Side-chain replacements in an antibody Fv against RRP46

The target is exosome complex component RRP46, a subunit of the RNA-degrading exosome, in a tetrapod sequence that may cover only one domain. Every binding effect and structure described here is a computational prediction, not a measurement.

Target sequence: MALMDAGLPLHFLFCGVTCALNPDGHLTLDPNTKQQKESRAVLTFAIESTENKVLTVFSRGTYSTTELQQSIAVAQIAAQKIFTFYRDSVRRRYSKS

Starting design: VH: QVQLVQSGAEVKKPGSSVKVSCKASGGSYKILAISWVRQAPGQGLEWMGWIFFNLDLENYAQKFQGRVIITADESSNTAYMELNSLKSEDTAVYYCAKLKLLYEFGPGFHPYLLMDIWGQGTMVTVSS VL: DIVLTQTPLSLPVSLGDQASISCRSSQSLLTSNGNNLLHWYLQKPGQSPKLLIYKVSDRYSGVPDRFSGSGSGTDFTLKISRVEAEDLGVYFCSQSLSYQPFTFGAGTKLELK

This is the structural model for those sequences.
């Protein structure tokens, strides 16, 4: 996963999340090069932090509508965890008295 | 129908650790994710964290960060919650709950998690 | 954290009464798709919590139609049209708009007068 700051203020961020689907349809987050090579499909989502929207999708391979829906949902959860962690770290630093 | 069966009650001394298990059974499908919630005697519900099986994706409530470790064993369909450095205020019933991931199409839709099936609870008593 | 405030904390009733429980959220639970991510649980005495209603008004499997939910944004209500003995226990509202952390109201105890 990659986190990108779209500029100031820090509450607008976006994140790249990559998923791989193995031939059995099992999902992997942040696949390494070997996992991607062995996969039936690789999907990368750009997700923004304010409404957790998918801005764009890059994919290769084959996947069903259900597999796409699951991949998007998992990617959005992973992205939100990263955004929440980052915001909490910044908030703690700037809320000191 | 899926059932969540938790390990038995435990009595612990302050400063020790407890590890509660939660085994999913009674269905033909694998559990996607498990959440842990506790309830002190006479009190409300307090979320502790969740884990997604197979995705190396877990999350903890801020209050428990650094003291709780949630793990999962996909092969046995079992999740574990370990709470370290126990204090008397950690006396509670600890529940696991199955997380259902809901995703509906629509502009700006975000997935959400719903705790639909709960285990029977595990009483953990911390006393000297 | 999203704070959920339930009122009342205790609700004494007679069987057959209508009961109404309020849940107020410190921030809107409405998503851009028009869903409010507010849920209700019932914990009967000596039991684990059970899902009753999700997304404000959708009854979970096996839940009688005497249970209904309403509300939007920050203000939500659970109603029981005719209270039965099996309905006694503690009702919790919960939100999953910010799934870290999930938060619960303090609970409303539905009990006999």

Binder residues carry H: for the heavy chain or L: for the light chain, and residues without a prefix belong to the target. Numbering runs sequentially along each chain rather than by an antibody scheme.

The starting Fv lies along a target helix. From CDR-H3, H:L101, H:Y103 and H:P111 surround A73, H:F105 reaches T65 and Q69, and H:F109 makes a backbone hydrogen bond to Q76. H:W50, H:F52, H:L113 and L:Y99 gather around I77. In CDR-H2, H:L55 and H:L57 bridge the helix and a neighbouring strand, while the backbone of H:E58 hydrogen-bonds to K81. Each mutant is built on, and compared with, the best design so far, called the incumbent.

1. H:F109G + L:Q100L leaves predicted binding about unchanged and is not kept. The backbone hydrogen bond from H:109 to Q76 fades to a marginal contact, and L:100 loses its faint touch on T84. The phenyl ring has no steady packing partner in this pose, which may be why its removal is tolerated.

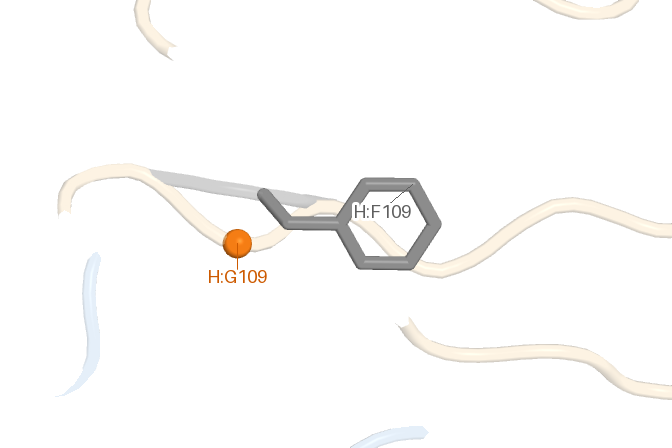
The site of H:F109G, with no target residue near enough to draw; close-ups show old side chains in gray, new ones in orange and target residues in blue. Only one of the repeated predictions is pictured each time, with dashes for its possible hydrogen bonds; some don't hold up in repeat predictions, and the text doesn't count them.

2. With H:E58S + L:Y99W, the modelled interaction gets much weaker. In the incumbent, H:E58 bonds to K81 through its backbone and L:Y99 rests against I77 and Q80. The mutant cannot be placed reliably, so its contacts are unknown. The larger indole may crowd the helix, but either replacement could be responsible.

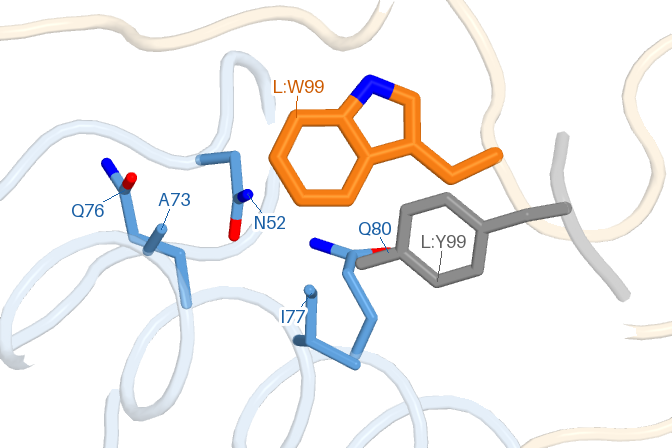
L:Y99W with target residues N52, A73, Q76, I77 and Q80.

3. H:I31L + L:L30V is predicted to bind better and becomes the incumbent. H:I31 has no lasting contact, whereas leucine lies against Q70 and V74. Moving the side-chain branch away from the backbone plausibly helps it meet the helix. L:30 stays off the target, so the contacts point to H:I31L, although it is not tested alone.

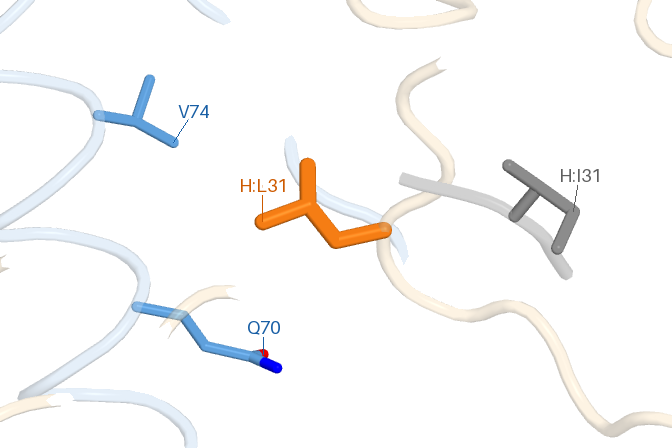
H:I31L beside Q70 and V74, with the old binder superimposed on the new pose.

4. H:L55F + H:F105Y reduces predicted binding. Phenylalanine meets the same L27, T28, L29 and V74 as leucine, and tyrosine stays on Q69, but H:L31 loses Q70. A rigid ring between strand and helix may shift the neighbouring loop even while keeping its own partners.

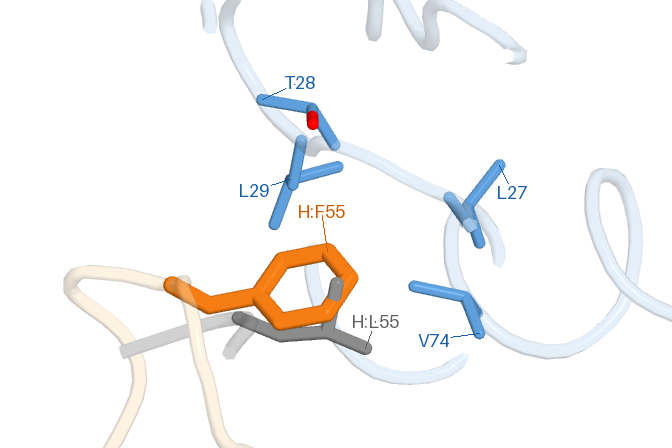
H:L55F against L27, T28, L29 and V74.

5. The predicted effect of H:L55F + H:L57I is strongly negative. The two leucines ordinarily cover L27 through L29, V74 and A78, and no dependable arrangement emerges without them. An aromatic ring beside a β-branched residue may fit this patch poorly, although both are hydrophobic.

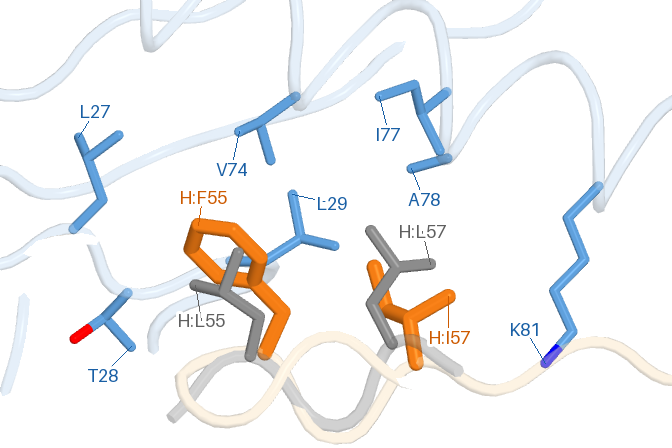
H:L55F + H:L57I among L27, T28, L29, V74, I77, A78 and K81.

6. H:L57V + H:P111H is predicted to bind far worse. H:L57 normally contacts L29 and A78, and H:P111 sits on A73 and Q76, but the mutant's position is uncertain. Valine shortens one side chain, while histidine adds bulk and removes proline's backbone constraint, so either could spoil the fit.

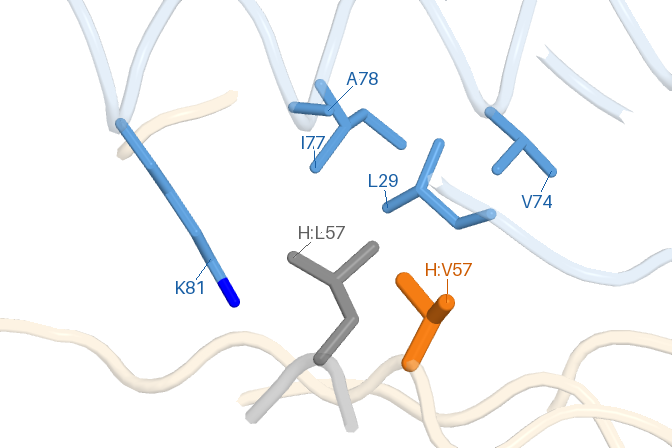
H:L57V with L29, V74, I77, A78 and K81.

7. H:L55F + H:F105L weakens the modelled interaction. H:105 still meets Q69, but H:F55 holds only L27 and V74, giving up T28 and L29. H:L31 loses Q70, as in mutant 4. The repeat casts suspicion on phenylalanine at H:55, though both mutants also replace H:F105.

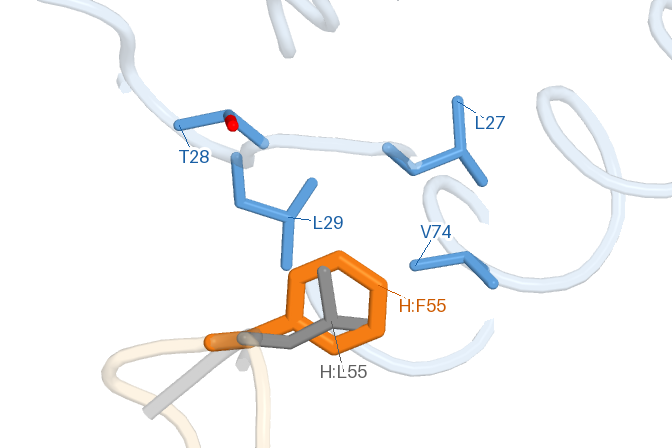
H:L55F near L27, T28, L29 and V74.

8. For H:L101G + H:F105M, predicted binding is sharply reduced. The original residues contact A73 and Q69 respectively, and the mutant has no trustworthy placement. Glycine removes nonpolar cover from A73 and loosens the loop, a plausible cause that cannot be separated from the methionine's effect.

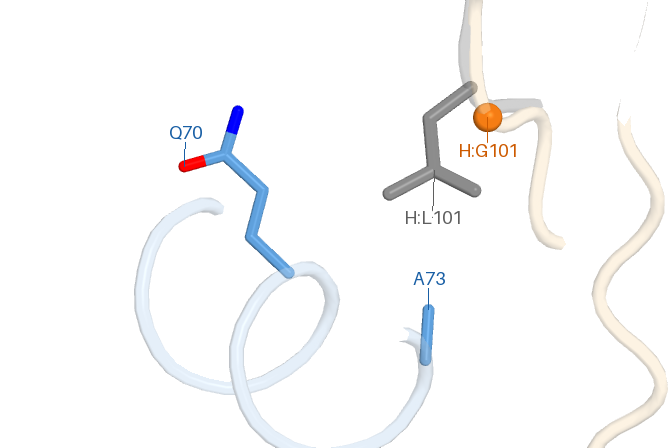
H:L101G near Q70 and A73, with the mutant superimposed on the earlier design's pose.

9. H:H110R + L:P101T improves predicted binding, and both replacements are carried forward. H:H110 has no persistent contact in the incumbent, and arginine only grazes Q76. Neither residue at L:101 engages the target. The contacts do not explain this gain.

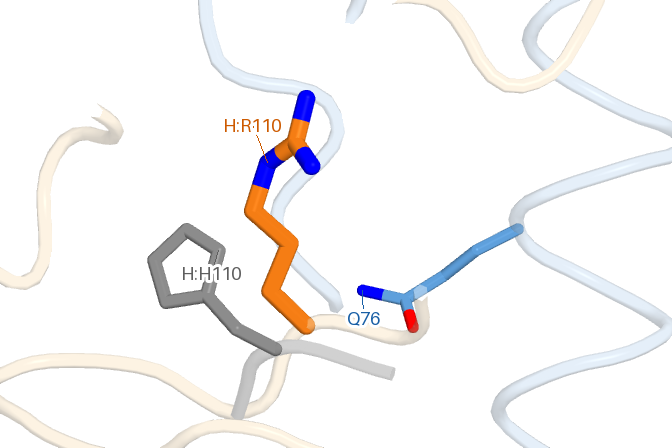
H:H110R beside Q76.

10. With H:L113M + L:Q100L, the modelled interaction gets stronger, giving a new incumbent. H:113 stays on I77 and L:100 on Q80 and K81, while L:Y99 leaves I77. Flexible methionine may fit I77 more closely, and leucine may suit the aliphatic stems of Q80 and K81. L:Q100L brings no evident gain in mutant 1, but there it lies off the target and accompanies a different replacement.

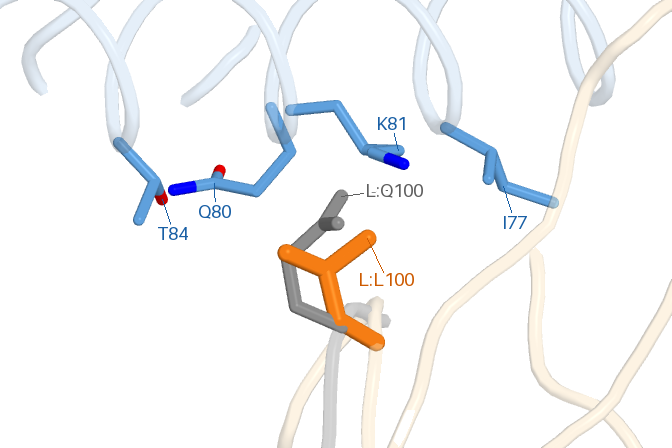
L:Q100L with I77, Q80, K81 and T84.

11. H:F109R + L:Y99S has a negative predicted effect. By now H:F109 lies against Q69, I72 and A73 besides bonding to Q76, so it has more to lose than in mutant 1. Arginine merely brushes Q76, and serine trades tyrosine's contacts with N52 and Q80 for a faint touch on I77. L:S32 gains E51, while H:K30 loses G25. Lost aromatic packing is the likely cost.

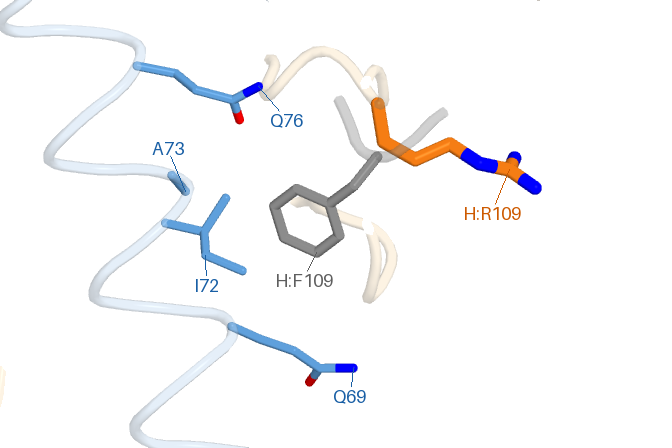
H:F109R with Q69, I72, A73 and Q76.

12. H:Y103K + H:P111L greatly reduces predicted binding. Tyrosine covers Q69 and A73, whereas lysine scarcely reaches Q69. Leucine keeps A73 but loses Q76, and H:L101 and H:F109 also leave A73. The hydrogen bond to H26 passes from H:Y29 to H:E74, and L:Y99 gains Q76. These new contacts apparently cannot replace the close nonpolar shell around the small alanine.

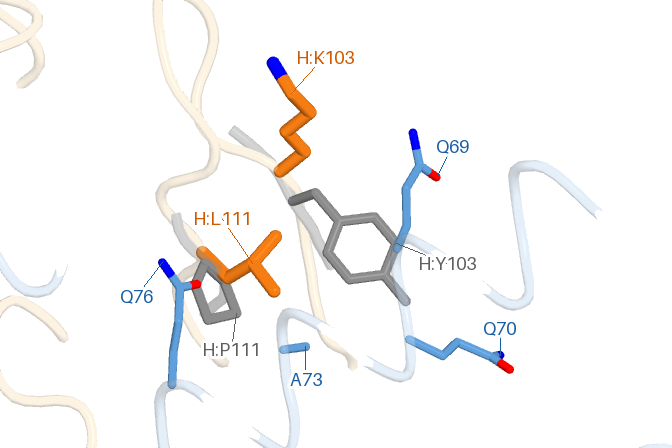
H:Y103K + H:P111L with Q69, Q70, A73 and Q76.

13. H:F109I + L:Y99F is predicted to bind much worse. Isoleucine gives up Q69, I72, A73 and the hydrogen bond to Q76. L:F99 retains N52 and Q80 and adds Q76, while H:Y103 gains a hydrogen bond to the Q69 backbone. The losses centre on H:109, suggesting that a branched aliphatic cannot stand in for the ring, though the missing tyrosine hydroxyl may also matter.

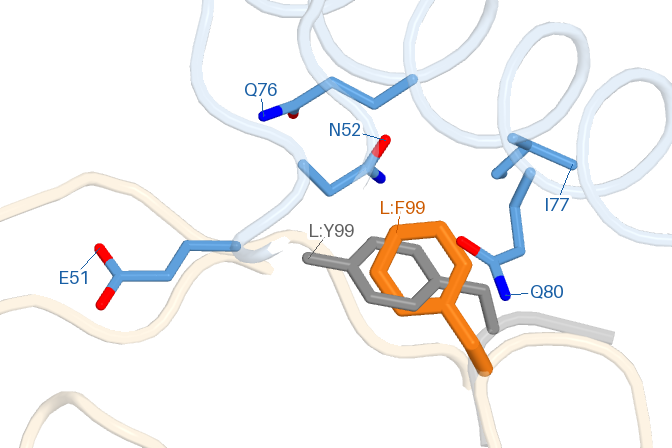
L:Y99F among E51, N52, Q76, I77 and Q80.

14. H:W50L + H:N59Q makes the modelled interaction weaker. Leucine fails to reach I77 as tryptophan does, and H:59 remains at the fringe of K81. H:P111 and L:Y99 pick up I77, but CDR-H1 rearranges: H:K30 moves from G25 to H26, H:Y29 loses its bond to H26, and H:L31 leaves Q70. The broad indole may help seat the whole Fv.

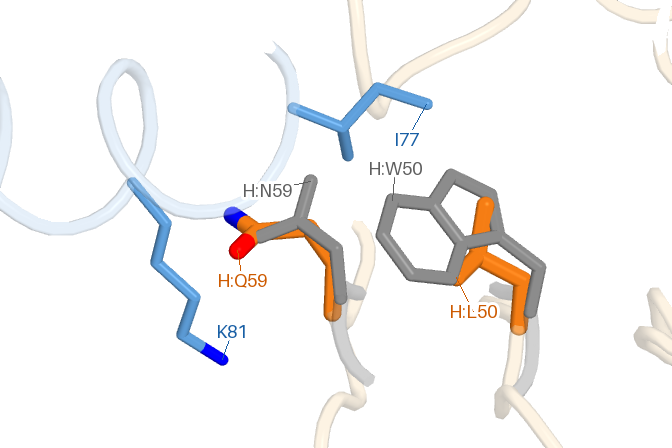
H:W50L + H:N59Q beside I77 and K81.

15. After H:L31Q + H:N59Y, predicted binding is essentially unchanged, and the incumbent stays. Glutamine exchanges leucine's packing on Q70 and V74 for glancing contacts with L27 and Q70, and H:Y29 loses its bond to H26. Meanwhile tyrosine settles against K81, which asparagine hardly reaches, and H:E58 forms a salt bridge with that lysine. A loss and a gain may be cancelling.

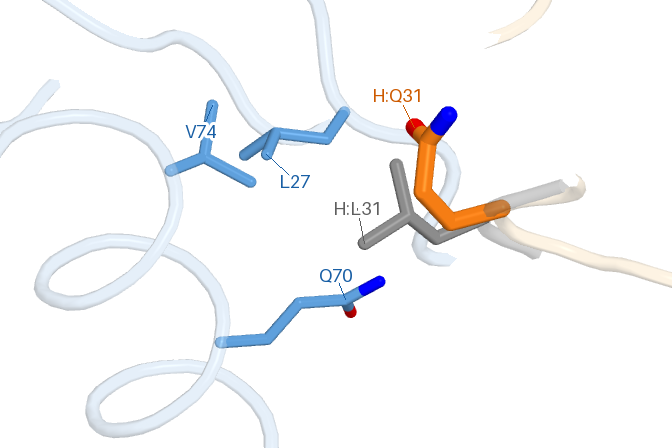
H:L31Q with L27, Q70 and V74.

16. H:L31Y + H:F52L has a large negative predicted effect. Tyrosine only skims H26, Q70 and V74, and leucine at H:52 loses I77. H:Y29 again loses its hydrogen bond, and H:K30 shifts from G25 to H26. One side chain is perhaps too large for its site and the other too small.

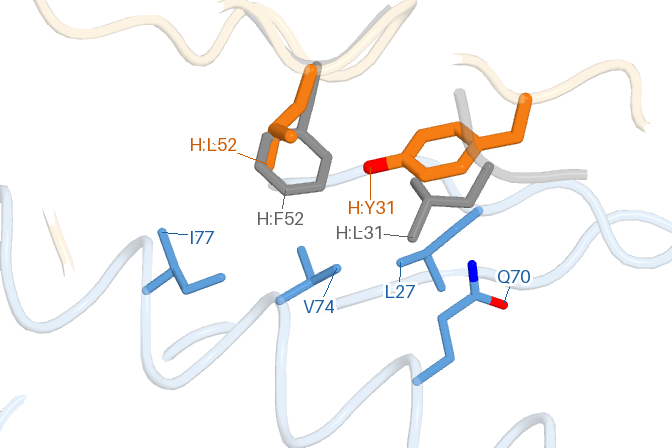
H:L31Y + H:F52L with L27, Q70, V74 and I77.

17. With H:L57V + H:F109S, the modelled interaction gets far weaker. Valine meets K81 instead of L29 and A78, and serine keeps just a trace of contact with Q76. H:L31 also leaves Q70. H:Y103 gains I72 and H:F105 gains L68 and Q69, seemingly too little to offset shrinking two hydrophobic anchors.

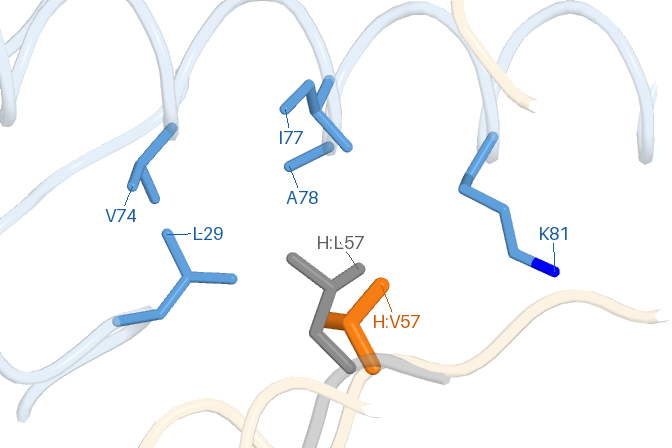
H:L57V near L29, V74, I77, A78 and K81.

18. H:P111R + L:Y99F is predicted to bind far worse. Arginine keeps proline's partners, A73 and Q76, but H:Y103 loses A73 and H:F109 loses Q69 and A73. L:F99 trades N52 for I77, H:L57 gains I77 and H:F105 gains Q69. As in mutant 12, a larger residue at H:111 appears to displace its neighbours, though L:Y99F may share the cost.

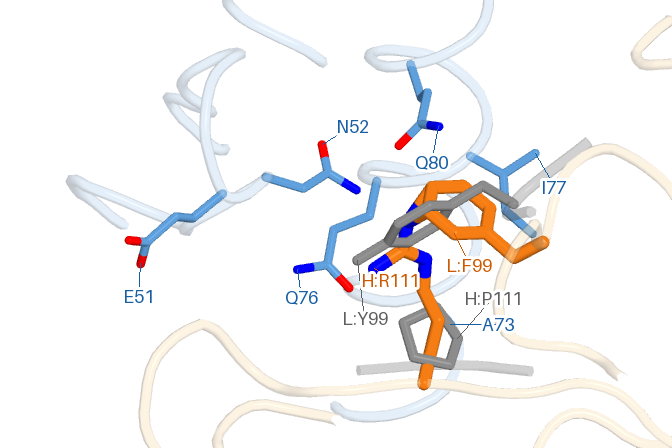
H:P111R + L:Y99F with E51, N52, A73, Q76, I77 and Q80.

The best design overall is mutant 10, which carries H:I31L + H:H110R + H:L113M + L:L30V + L:Q100L + L:P101T. It is predicted to bind far better than the starting Fv, and its interface is modelled with confidence.

Final design: VH: QVQLVQSGAEVKKPGSSVKVSCKASGGSYKLLAISWVRQAPGQGLEWMGWIFFNLDLENYAQKFQGRVIITADESSNTAYMELNSLKSEDTAVYYCAKLKLLYEFGPGFRPYMLMDIWGQGTMVTVSS VL: DIVLTQTPLSLPVSLGDQASISCRSSQSLVTSNGNNLLHWYLQKPGQSPKLLIYKVSDRYSGVPDRFSGSGSGTDFTLKISRVEAEDLGVYFCSQSLSYLTFTFGAGTKLELK

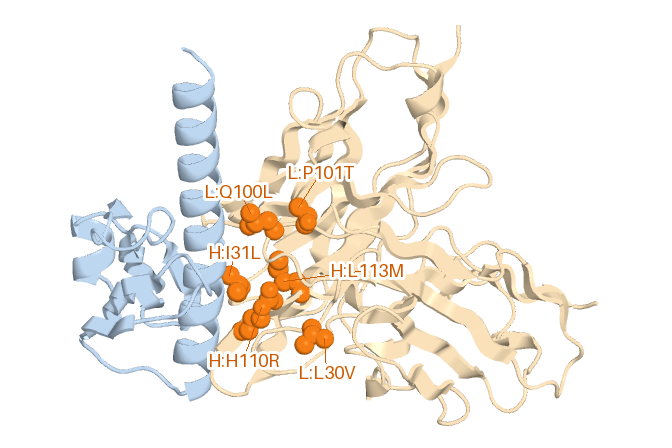
The whole final complex, with the target pale blue, the binder pale orange and side chains that differ from the start as orange spheres.

The predictions favor a closely fitted, mostly nonpolar surface along the helix from Q69 to K81. Because replacements come in pairs, preferences at single positions remain inferences. Around A73, the favored set is leucine at H:101, aromatic rings at H:103 and H:109, and compact proline at H:111. I77 suits large aromatics at H:50 and H:52, with methionine at H:113. Leucines at H:55 and H:57 span the strand and helix, and another at H:31 covers Q70 and V74, although glutamine there is tolerated alongside H:N59Y. Tyrosine at L:99 and leucine at L:100 cover the region around Q80. Backbone hydrogen bonds from H:Y29, H:E58 and H:F109 reach H26, K81 and Q76.

The designs with better predicted binding keep this core and change its rim or make conservative swaps. The predictions argue against enlarging H:55 or H:111, shortening or β-branching H:57, stripping H:101, and replacing aromatic rings that lie against A73, I77 or Q80. Hydrophobicity alone appears insufficient: each side chain needs a shape that reaches the target while leaving its neighbours in place.